The site on KhpA, an RNA-binding protein from Verrucomicrobiota, poses a mixed chemical problem: aliphatic side chains lie among glycines, exposed backbone and charges of both signs. A binder has to cover nonpolar surface while compensating polar groups for the water it displaces.

Target sequence: MQEFLEHVLPLLIDYPEDMVLTKQTSGKRTTFHLKVRQTDVGKVIGKHGQTIVAIRNLLSASAARHGEKAQLEIVE

Starting antibody Fv: VH: QVQLVQSGAEVKKPGSSVKVSCKASGYISSASVISWVRQAPGQGLEWIGGILLVNDEPNYNAKFQGRVTITVDKSTTTAYMELSSLRSEDTAVYFCARVDYSSTIVGMDVWGQGTTVTVSS VL: DIQMTQSPSSLSASVGDRVTITCKASQSILENLAWYQQKPGKAPKFLIYAASSLYSGVPDRFSGSGSGTDFTLTISSLQPEDFATYFCQQVLGLPWTFGQGTKLEIK

A model of the two together, with the target as the first chain:
Amino acid sequence: MQEFLEHVLPLLIDYPEDMVLTKQTSGKRTTFHLKVRQTDVGKVIGKHGQTIVAIRNLLSASAARHGEKAQLEIVE
Amino acid sequence: QVQLVQSGAEVKKPGSSVKVSCKASGYISSASVISWVRQAPGQGLEWIGGILLVNDEPNYNAKFQGRVTITVDKSTTTAYMELSSLRSEDTAVYFCARVDYSSTIVGMDVWGQGTTVTVSS
Amino acid sequence: DIQMTQSPSSLSASVGDRVTITCKASQSILENLAWYQQKPGKAPKFLIYAASSLYSGVPDRFSGSGSGTDFTLTISSLQPEDFATYFCQQVLGLPWTFGQGTKLEIK
């Protein structure tokens, strides 16, 4: 899960050096918190949320194969 | 506690335009979309379009493309939906709603009170 | 466009009844489904996101289930304040589309 996000997210943005990805795990749930430069937020969201929804759907599918839940939140 | 407050009811003639405002109060993430939905009398809900706050990027339902313009004034956190070339079938209650893409909770979680637009001769 | 079809269109029930409303998507939407409650003259209220997760402040008598194309909203013990129209909505693809609504009336 983390490796997937660390590979994909930098490819979407102009300033990957400013990207911070942290996680918080509680039982079988992991929440990822993503911070990027403000000008890159729209690139992570994508047109009408299409990109972030796709990332979240893939993340959820990967977690579910192991009886787990994963969430991705964008923080400012 | 986010609230969306819309402008008041409007009565319009066919062929004219209407511009409805939606003012947000409280904190709204820049990863939010202000979306617009209408409901004709006795009918279901129809998505019109929305605008992403972080980059002012609008998107429209193709049904309304060419007649609708959605904008936002970030200094007042007020979104606007303008519908032109009005017809009687545009008579509806128009709602704005927030979608917050910063969280995994995807849906219209905060709604304005609605603005009744009546198109009649 | 992804079409959403609800069943039934209307339903009469008594306080205390278990009520189930179904929603069917014309193609797989995974779990990208929301449910709303609307009372006459009011804006819709958000009930359920991601097919099965309760929005904050929603009573736990409401539950949602399903994935892919077939979804249900269940009210386990109907209360007087639950008489309303219920809408499902897919949030996977644009344009966002709603089911036609299910009107829940008191018997």

The prefixes H: and L: mark the binder's heavy and light chains, each numbered sequentially; unprefixed residues belong to the target. All structures here are computed, so every effect on binding is a prediction rather than a measurement.

## Design 1

Problem: What does H:Tyr27Leu, in CDR-H1, do to the interaction?

Solution: Nothing notable; the predicted interaction holds. Leucine cannot keep tyrosine's hydrogen bond to Glu76, which suggests that this bond is dispensable. The starting Fv remains the working design.

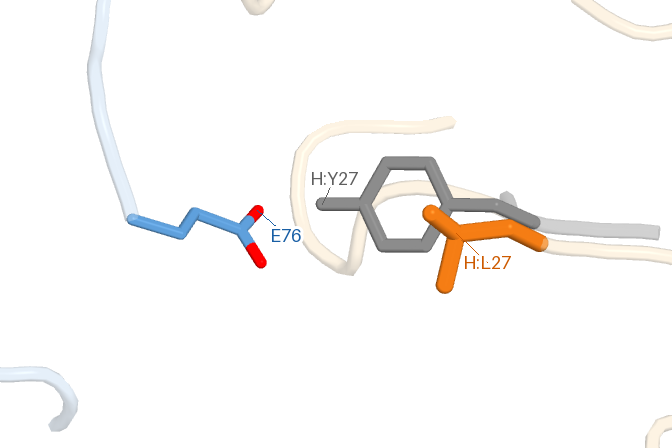
H:Tyr27Leu near Glu76, with the old side chain grey, the new one orange and target residues blue. The close-ups each come from a single predicted structure, whose polar contacts are dashed; the description keeps to bonds found in a majority of the models.

## Design 2

Problem: Is complex formation favoured or disfavoured by H:Ser102Phe, in CDR-H3?

Solution: Disfavoured, the model predicts. The backbone hydrogen bonds to Arg56 and Ile74 survive, the ring meets Ile74 and Glu76, and H:Asn59 reaches Lys47. These added contacts do not explain the decline. Serine stays.

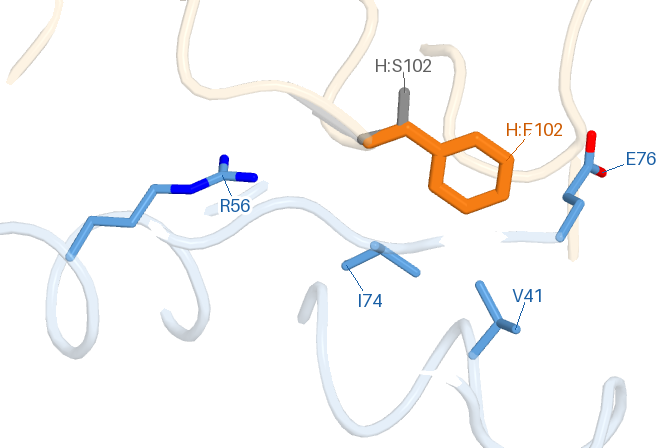
H:Ser102Phe with Val41, Arg56, Ile74 and Glu76.

## Design 3

Problem: Do H:Asn55Leu and H:Asn59Leu in CDR-H2, with H:Ser103Tyr and H:Thr104Glu in CDR-H3, leave binding unchanged?

Solution: No, predicted binding falls sharply. H:Leu55 rests on Gly42, H:Tyr103 meets Glu73, and H:Glu104 adds a salt bridge to Arg56 and a hydrogen bond to the Leu72 backbone. However, H:Leu59 only grazes His48, and H:Val54 leaves Val41. No single replacement can be blamed, and none is kept.

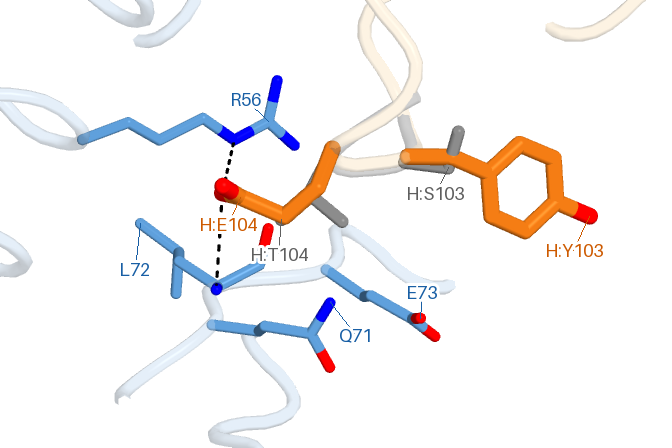
H:Thr104Glu and H:Ser103Tyr with Arg56, Gln71, Leu72 and Glu73.

## Design 4

Problem: Does the CDR-H2 variant H:Val54Tyr retain less affinity than the working design?

Solution: Yes, its computed affinity is far lower. Tyrosine lies against Gly42 instead of Val41, and the H:Ser30 backbone loses its hydrogen bond to Glu76. The ring is probably too large for this spot, so valine stays.

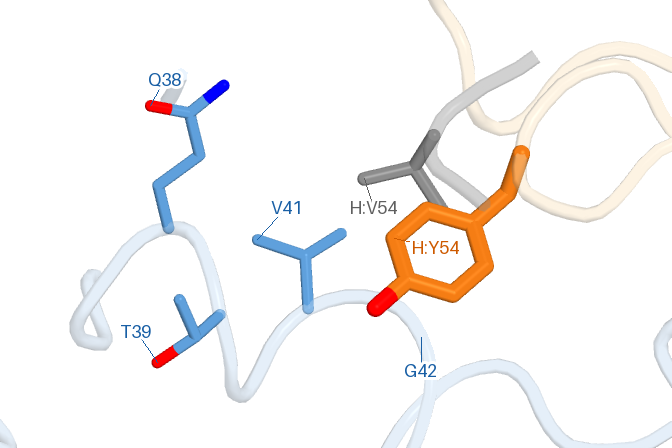
H:Val54Tyr with Gln38, Thr39, Val41 and Gly42.

## Design 5

Problem: True or false: H:Asn59Gln would boost affinity?

Solution: False; predicted affinity stays level. The longer amide keeps contact with His48 and extends to Lys47, with no evident benefit. It is not adopted.

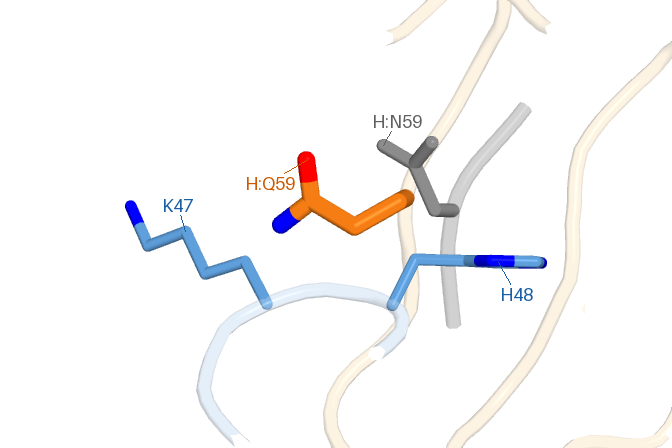
H:Asn59Gln with Lys47 and His48.

## Design 6

Problem: Should I expect L:Leu94Val, in CDR-L3, to boost binding?

Solution: No, expect little change. Valine still touches His48, although H:Tyr101 loses its packing and hydrogen bonding with that residue. A smaller nonpolar group seems adequate, but the working design keeps leucine.

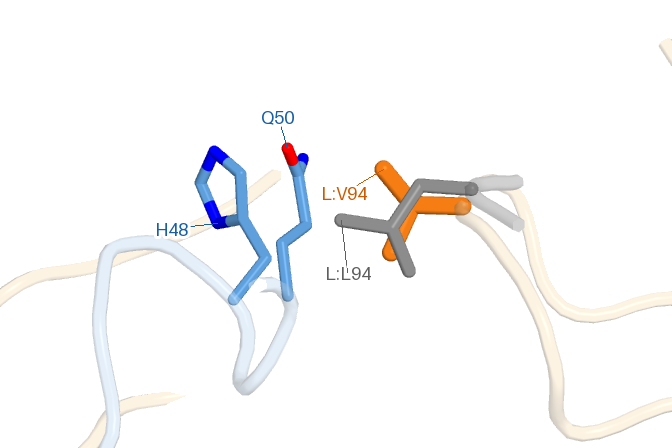
L:Leu94Val with His48 and Gln50.

## Design 7

Problem: What does H:Tyr101Asp, in CDR-H3, do to the interaction?

Solution: It greatly loosens the predicted interaction. Tyrosine covers Ile45, His48, Gly49 and Ile52 and hydrogen-bonds to the His48 backbone. The aspartate variant cannot be placed reliably, so its contacts are unknown, but a short, charged group is probably a poor substitute on this largely nonpolar patch. Tyrosine stays.

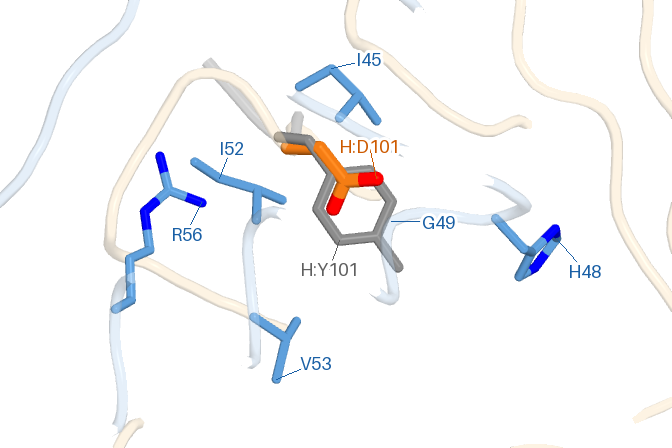
H:Tyr101Asp with Ile45, His48, Gly49, Ile52, Val53 and Arg56.

## Design 8

Problem: Is complex formation favoured or disfavoured by H:Asn59Ile?

Solution: Neither; modelled formation is essentially unaffected. Like glutamine, isoleucine touches Lys47 as well as His48, suggesting that polarity matters little here. Asparagine is retained.

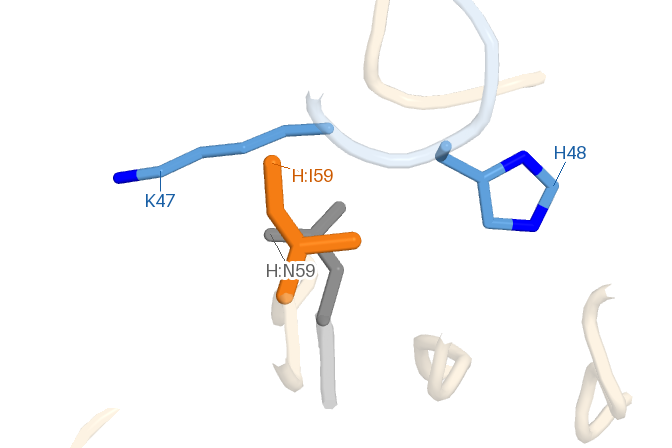
H:Asn59Ile with Lys47 and His48.

## Design 9

Problem: Does L:Trp96Leu, in CDR-L3, leave binding unchanged?

Solution: No, predicted binding goes up. Tryptophan makes no lasting target contact, whereas leucine settles against His48, and H:Tyr101 now reaches Val53. The smaller side chain may let the histidine seat more closely. This becomes the working design.

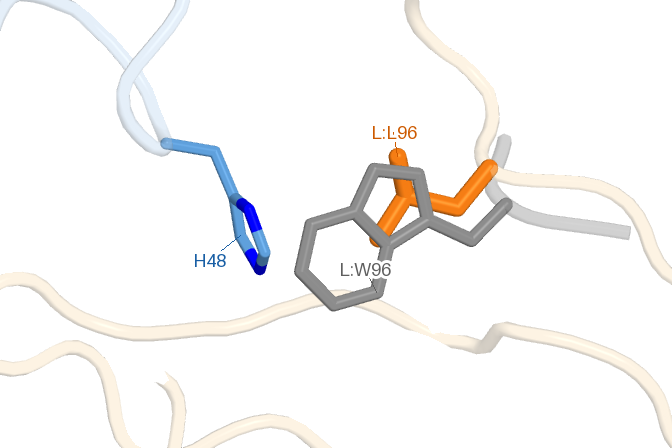
L:Trp96Leu with His48.

## Design 10

Problem: Does the L:Leu94Glu variant retain less affinity than the working design?

Solution: Yes, it is predicted to retain less. Leucine now contacts both His48 and Gln50; glutamate keeps only His48. Since valine is tolerated in design 6, the cost may come from partly burying a charge. Leucine stays.

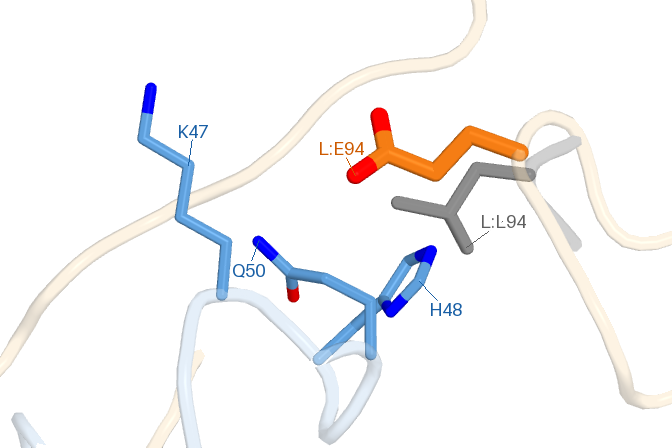
L:Leu94Glu with Lys47, His48 and Gln50.

## Design 11

Problem: True or false: combining H:Ser30Lys, H:Tyr101Phe, H:Thr104Gly and L:Leu92Val would boost affinity?

Solution: False; computed affinity stays about level. H:Lys30 gives up side-chain hydrogen bonds to Gln38 and Glu76, H:Gly104 only brushes Gln71, and H:Ala31 leaves Ile45, while L:Val92 remains peripheral. H:Phe101 loses Val53 and the hydrogen bonding to His48 but preserves the other ring contacts, hinting that the ring matters more than the hydroxyl. Nothing carries forward.

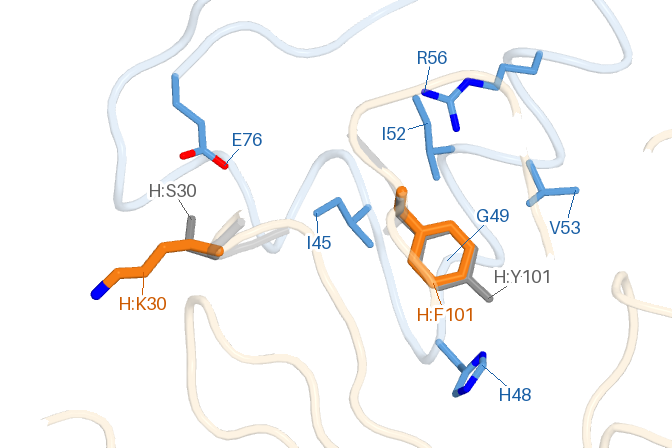
H:Tyr101Phe and H:Ser30Lys with Ile45, His48, Ile52 and Glu76.

## Design 12

Problem: Should I expect H:Ala31Pro, H:Asn59Asp, L:Gly93Pro and L:Leu94Glu together to boost binding?

Solution: No, expect a decline. H:Pro31 touches Glu76 but, lacking an amide hydrogen, loses alanine's backbone bond to it. H:Ser29 also releases Glu76, H:Val33 leaves His48, and L:Pro93 and L:Glu94 lose touch with Gln50. Closer contacts from H:Asp59 to Lys47, and from L:Leu92 to Gln50 and Val53, apparently cannot compensate. L:Leu94Glu, unfavourable alone, probably contributes. The set is dropped.

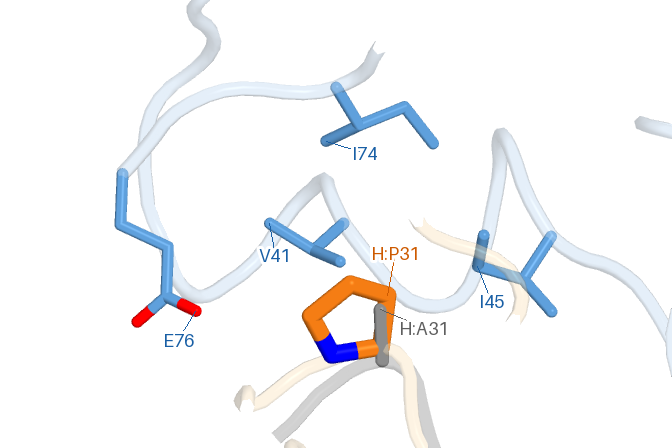
H:Ala31Pro with Val41, Ile45, Ile74 and Glu76.

## Design 13

Problem: What does H:Thr104Asp do to the interaction?

Solution: It tightens the predicted interaction. Aspartate keeps the Gln71 contact, forms a salt bridge with Arg56 and hydrogen-bonds to the Leu72 backbone. Those partners plausibly repay the cost of stripping water from a carboxylate. Glutamate makes the same contacts in design 3, where its length or the accompanying replacements may cancel the benefit. Aspartate joins the working design.

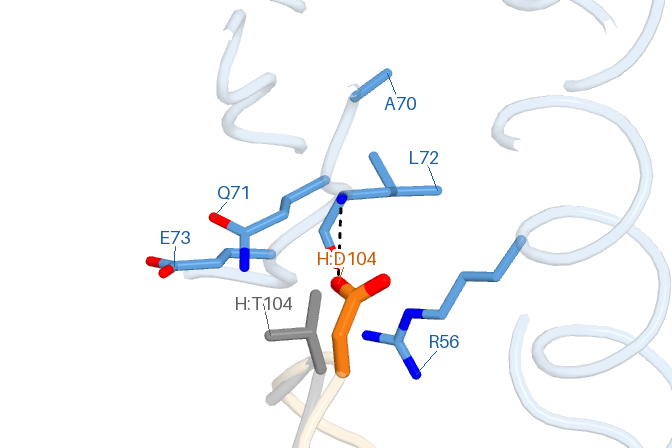
H:Thr104Asp with Arg56, Gln71 and Leu72.

## Design 14

Problem: Is complex formation favoured or disfavoured by H:Tyr27Pro, H:Leu52Phe, H:Ser103Lys and L:Leu96Ile together?

Solution: Strongly disfavoured, by prediction. In CDR-H2, H:Phe52 covers Gly42 as well as Ile45, and in CDR-H3, H:Lys103 pairs with Glu73. But H:Pro27 loses Glu76, while His48 loses packing from L:96 and framework H:Trp47, plus hydrogen bonds from H:Ser35 and H:Tyr101 to its side chain. Disruption around the histidine is a plausible cause, though no replacement is isolated. All are discarded.

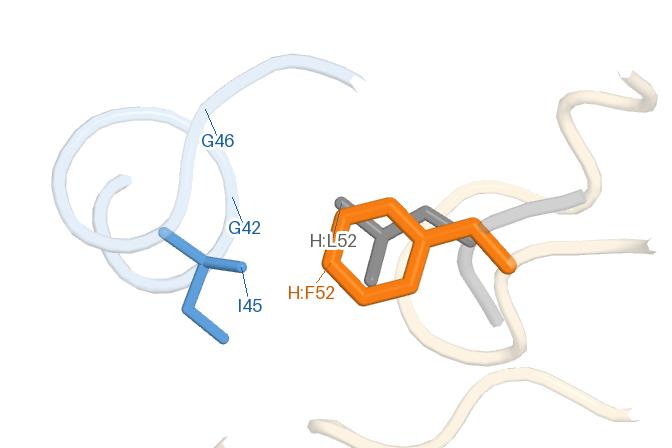
H:Leu52Phe with Gly42, Ile45 and Gly46.

## Design 15

Problem: Do H:Ala31Ile, H:Tyr101Phe, H:Asp104Thr and L:Glu31Lys leave binding unchanged?

Solution: No, modelled binding drops steeply. H:Thr104 forfeits the Arg56 salt bridge and Leu72 bond, H:Phe101 cannot hydrogen-bond to His48, and the H:Ser102 backbone releases Arg56 and Ile74. H:Ile31 gains Ile74 and H:Val106 gains Val53, while L:31, in CDR-L1, stays off the target. The lost CDR-H3 polar contacts probably outweigh the new packing. The working design stands.

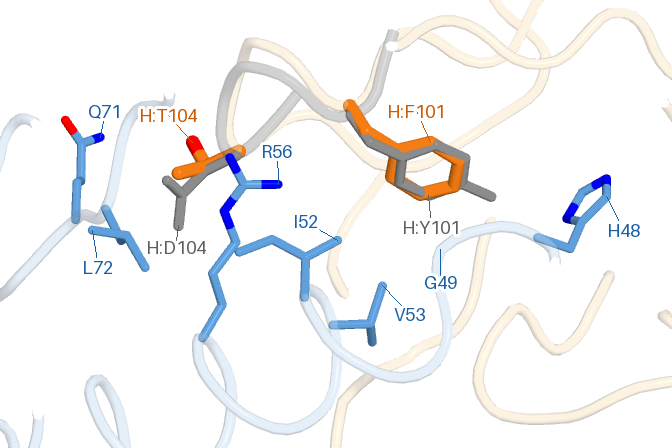
H:Tyr101Phe and H:Asp104Thr with His48, Arg56, Gln71 and Leu72.

## Design 16

Problem: Does a variant with H:Val99Ile, H:Ser103Thr, H:Val106Leu and L:Val91Leu retain less affinity than the working design?

Solution: No, it is predicted to hold more. H:Leu106, in CDR-H3, reaches Val53, and H:Asn59 regains His48. H:Thr103 keeps the backbone bond to Arg56, while H:Ile99 and L:Leu91 still only skim His48 and Val53, respectively. Slightly larger side chains may fill space better, but credit belongs to the group, which enters the working design.

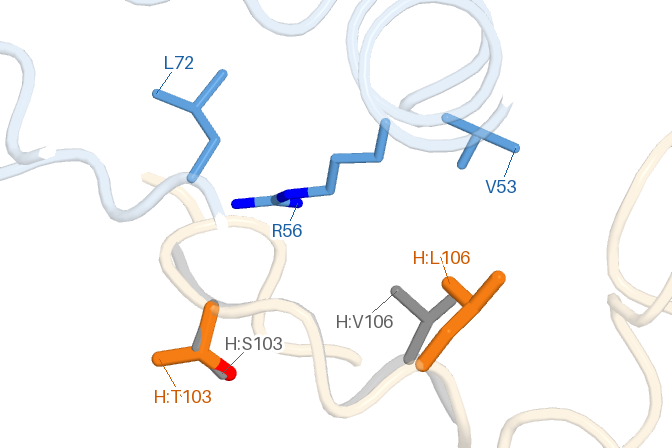
H:Ser103Thr and H:Val106Leu with Val53, Arg56 and Leu72.

## Design 17

Problem: True or false: H:Asp56Ser, H:Thr103Ser, H:Asp104Thr and L:Leu96Trp together would boost affinity?

Solution: False; predicted affinity goes far down. The Arg56 salt bridge and Leu72 bond vanish, L:Trp96 scarcely reaches His48, and H:Tyr101 and H:Leu106 leave Val53. H:Ser103 keeps its backbone bond, and H:56 lacks stable target contact either way. Undoing the gains of designs 9 and 13 probably explains much of the fall. None is kept.

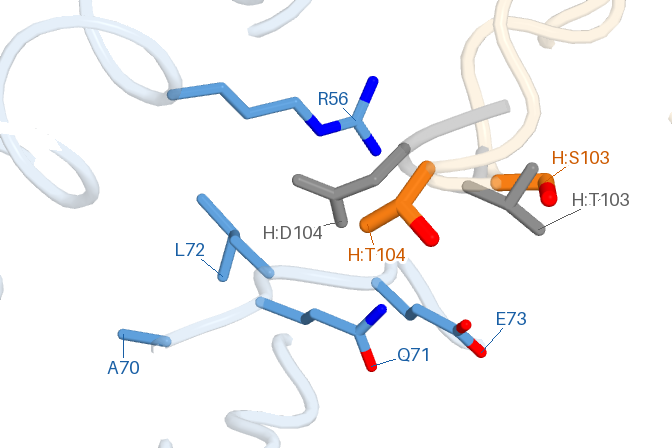
H:Asp104Thr and H:Thr103Ser with Arg56, Gln71 and Leu72.

## Design 18

Problem: Should I expect H:Thr103Lys to boost binding?

Solution: No, expect no real change. The bond to Arg56 comes from the backbone, which lysine supplies equally well, and the Glu73 salt bridge of design 14 does not appear. Threonine stays.

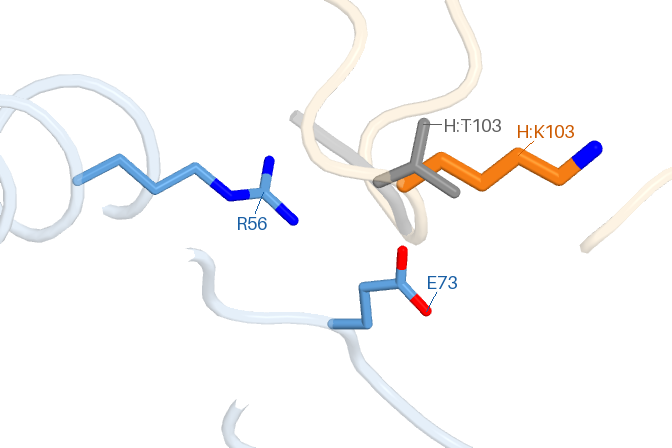
H:Thr103Lys with Arg56 and Glu73.

## What the target wants

Design 16 is the best overall, with predicted binding far better than the start. It carries H:Val99Ile, H:Ser103Thr, H:Thr104Asp, H:Val106Leu, L:Val91Leu and L:Trp96Leu.

Final sequence: VH: QVQLVQSGAEVKKPGSSVKVSCKASGYISSASVISWVRQAPGQGLEWIGGILLVNDEPNYNAKFQGRVTITVDKSTTTAYMELSSLRSEDTAVYFCARIDYSTDILGMDVWGQGTTVTVSS VL: DIQMTQSPSSLSASVGDRVTITCKASQSILENLAWYQQKPGKAPKFLIYAASSLYSGVPDRFSGSGSGTDFTLTISSLQPEDFATYFCQQLLGLPLTFGQGTKLEIK

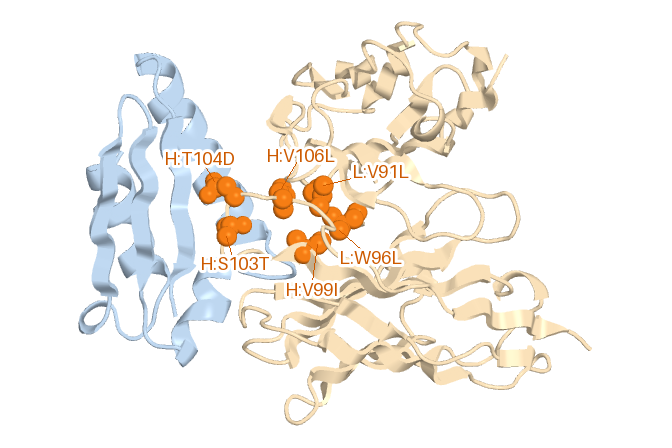
The final complex, with the target pale blue, the binder pale orange and changed side chains as orange spheres.

The predictions favour an interface centred on CDR-H3: an aromatic ring at H:101 over Ile45, Gly49 and Ile52, backbone hydrogen bonds to Arg56 and Ile74, and aspartate at H:104 engaging Arg56 and Leu72. Around His48, they favour leucine at L:96 and a nonpolar side chain at L:94. Modest enlargements, including H:Leu106 against Val53, help as a group.

H:27, H:59 and H:103 tolerate the single replacements tried, without predicted gain. The predictions argue against bulky rings at H:54 or H:102 and acidic side chains at H:101 or L:94. They also caution against buying new contacts at the expense of those around His48 and Arg56.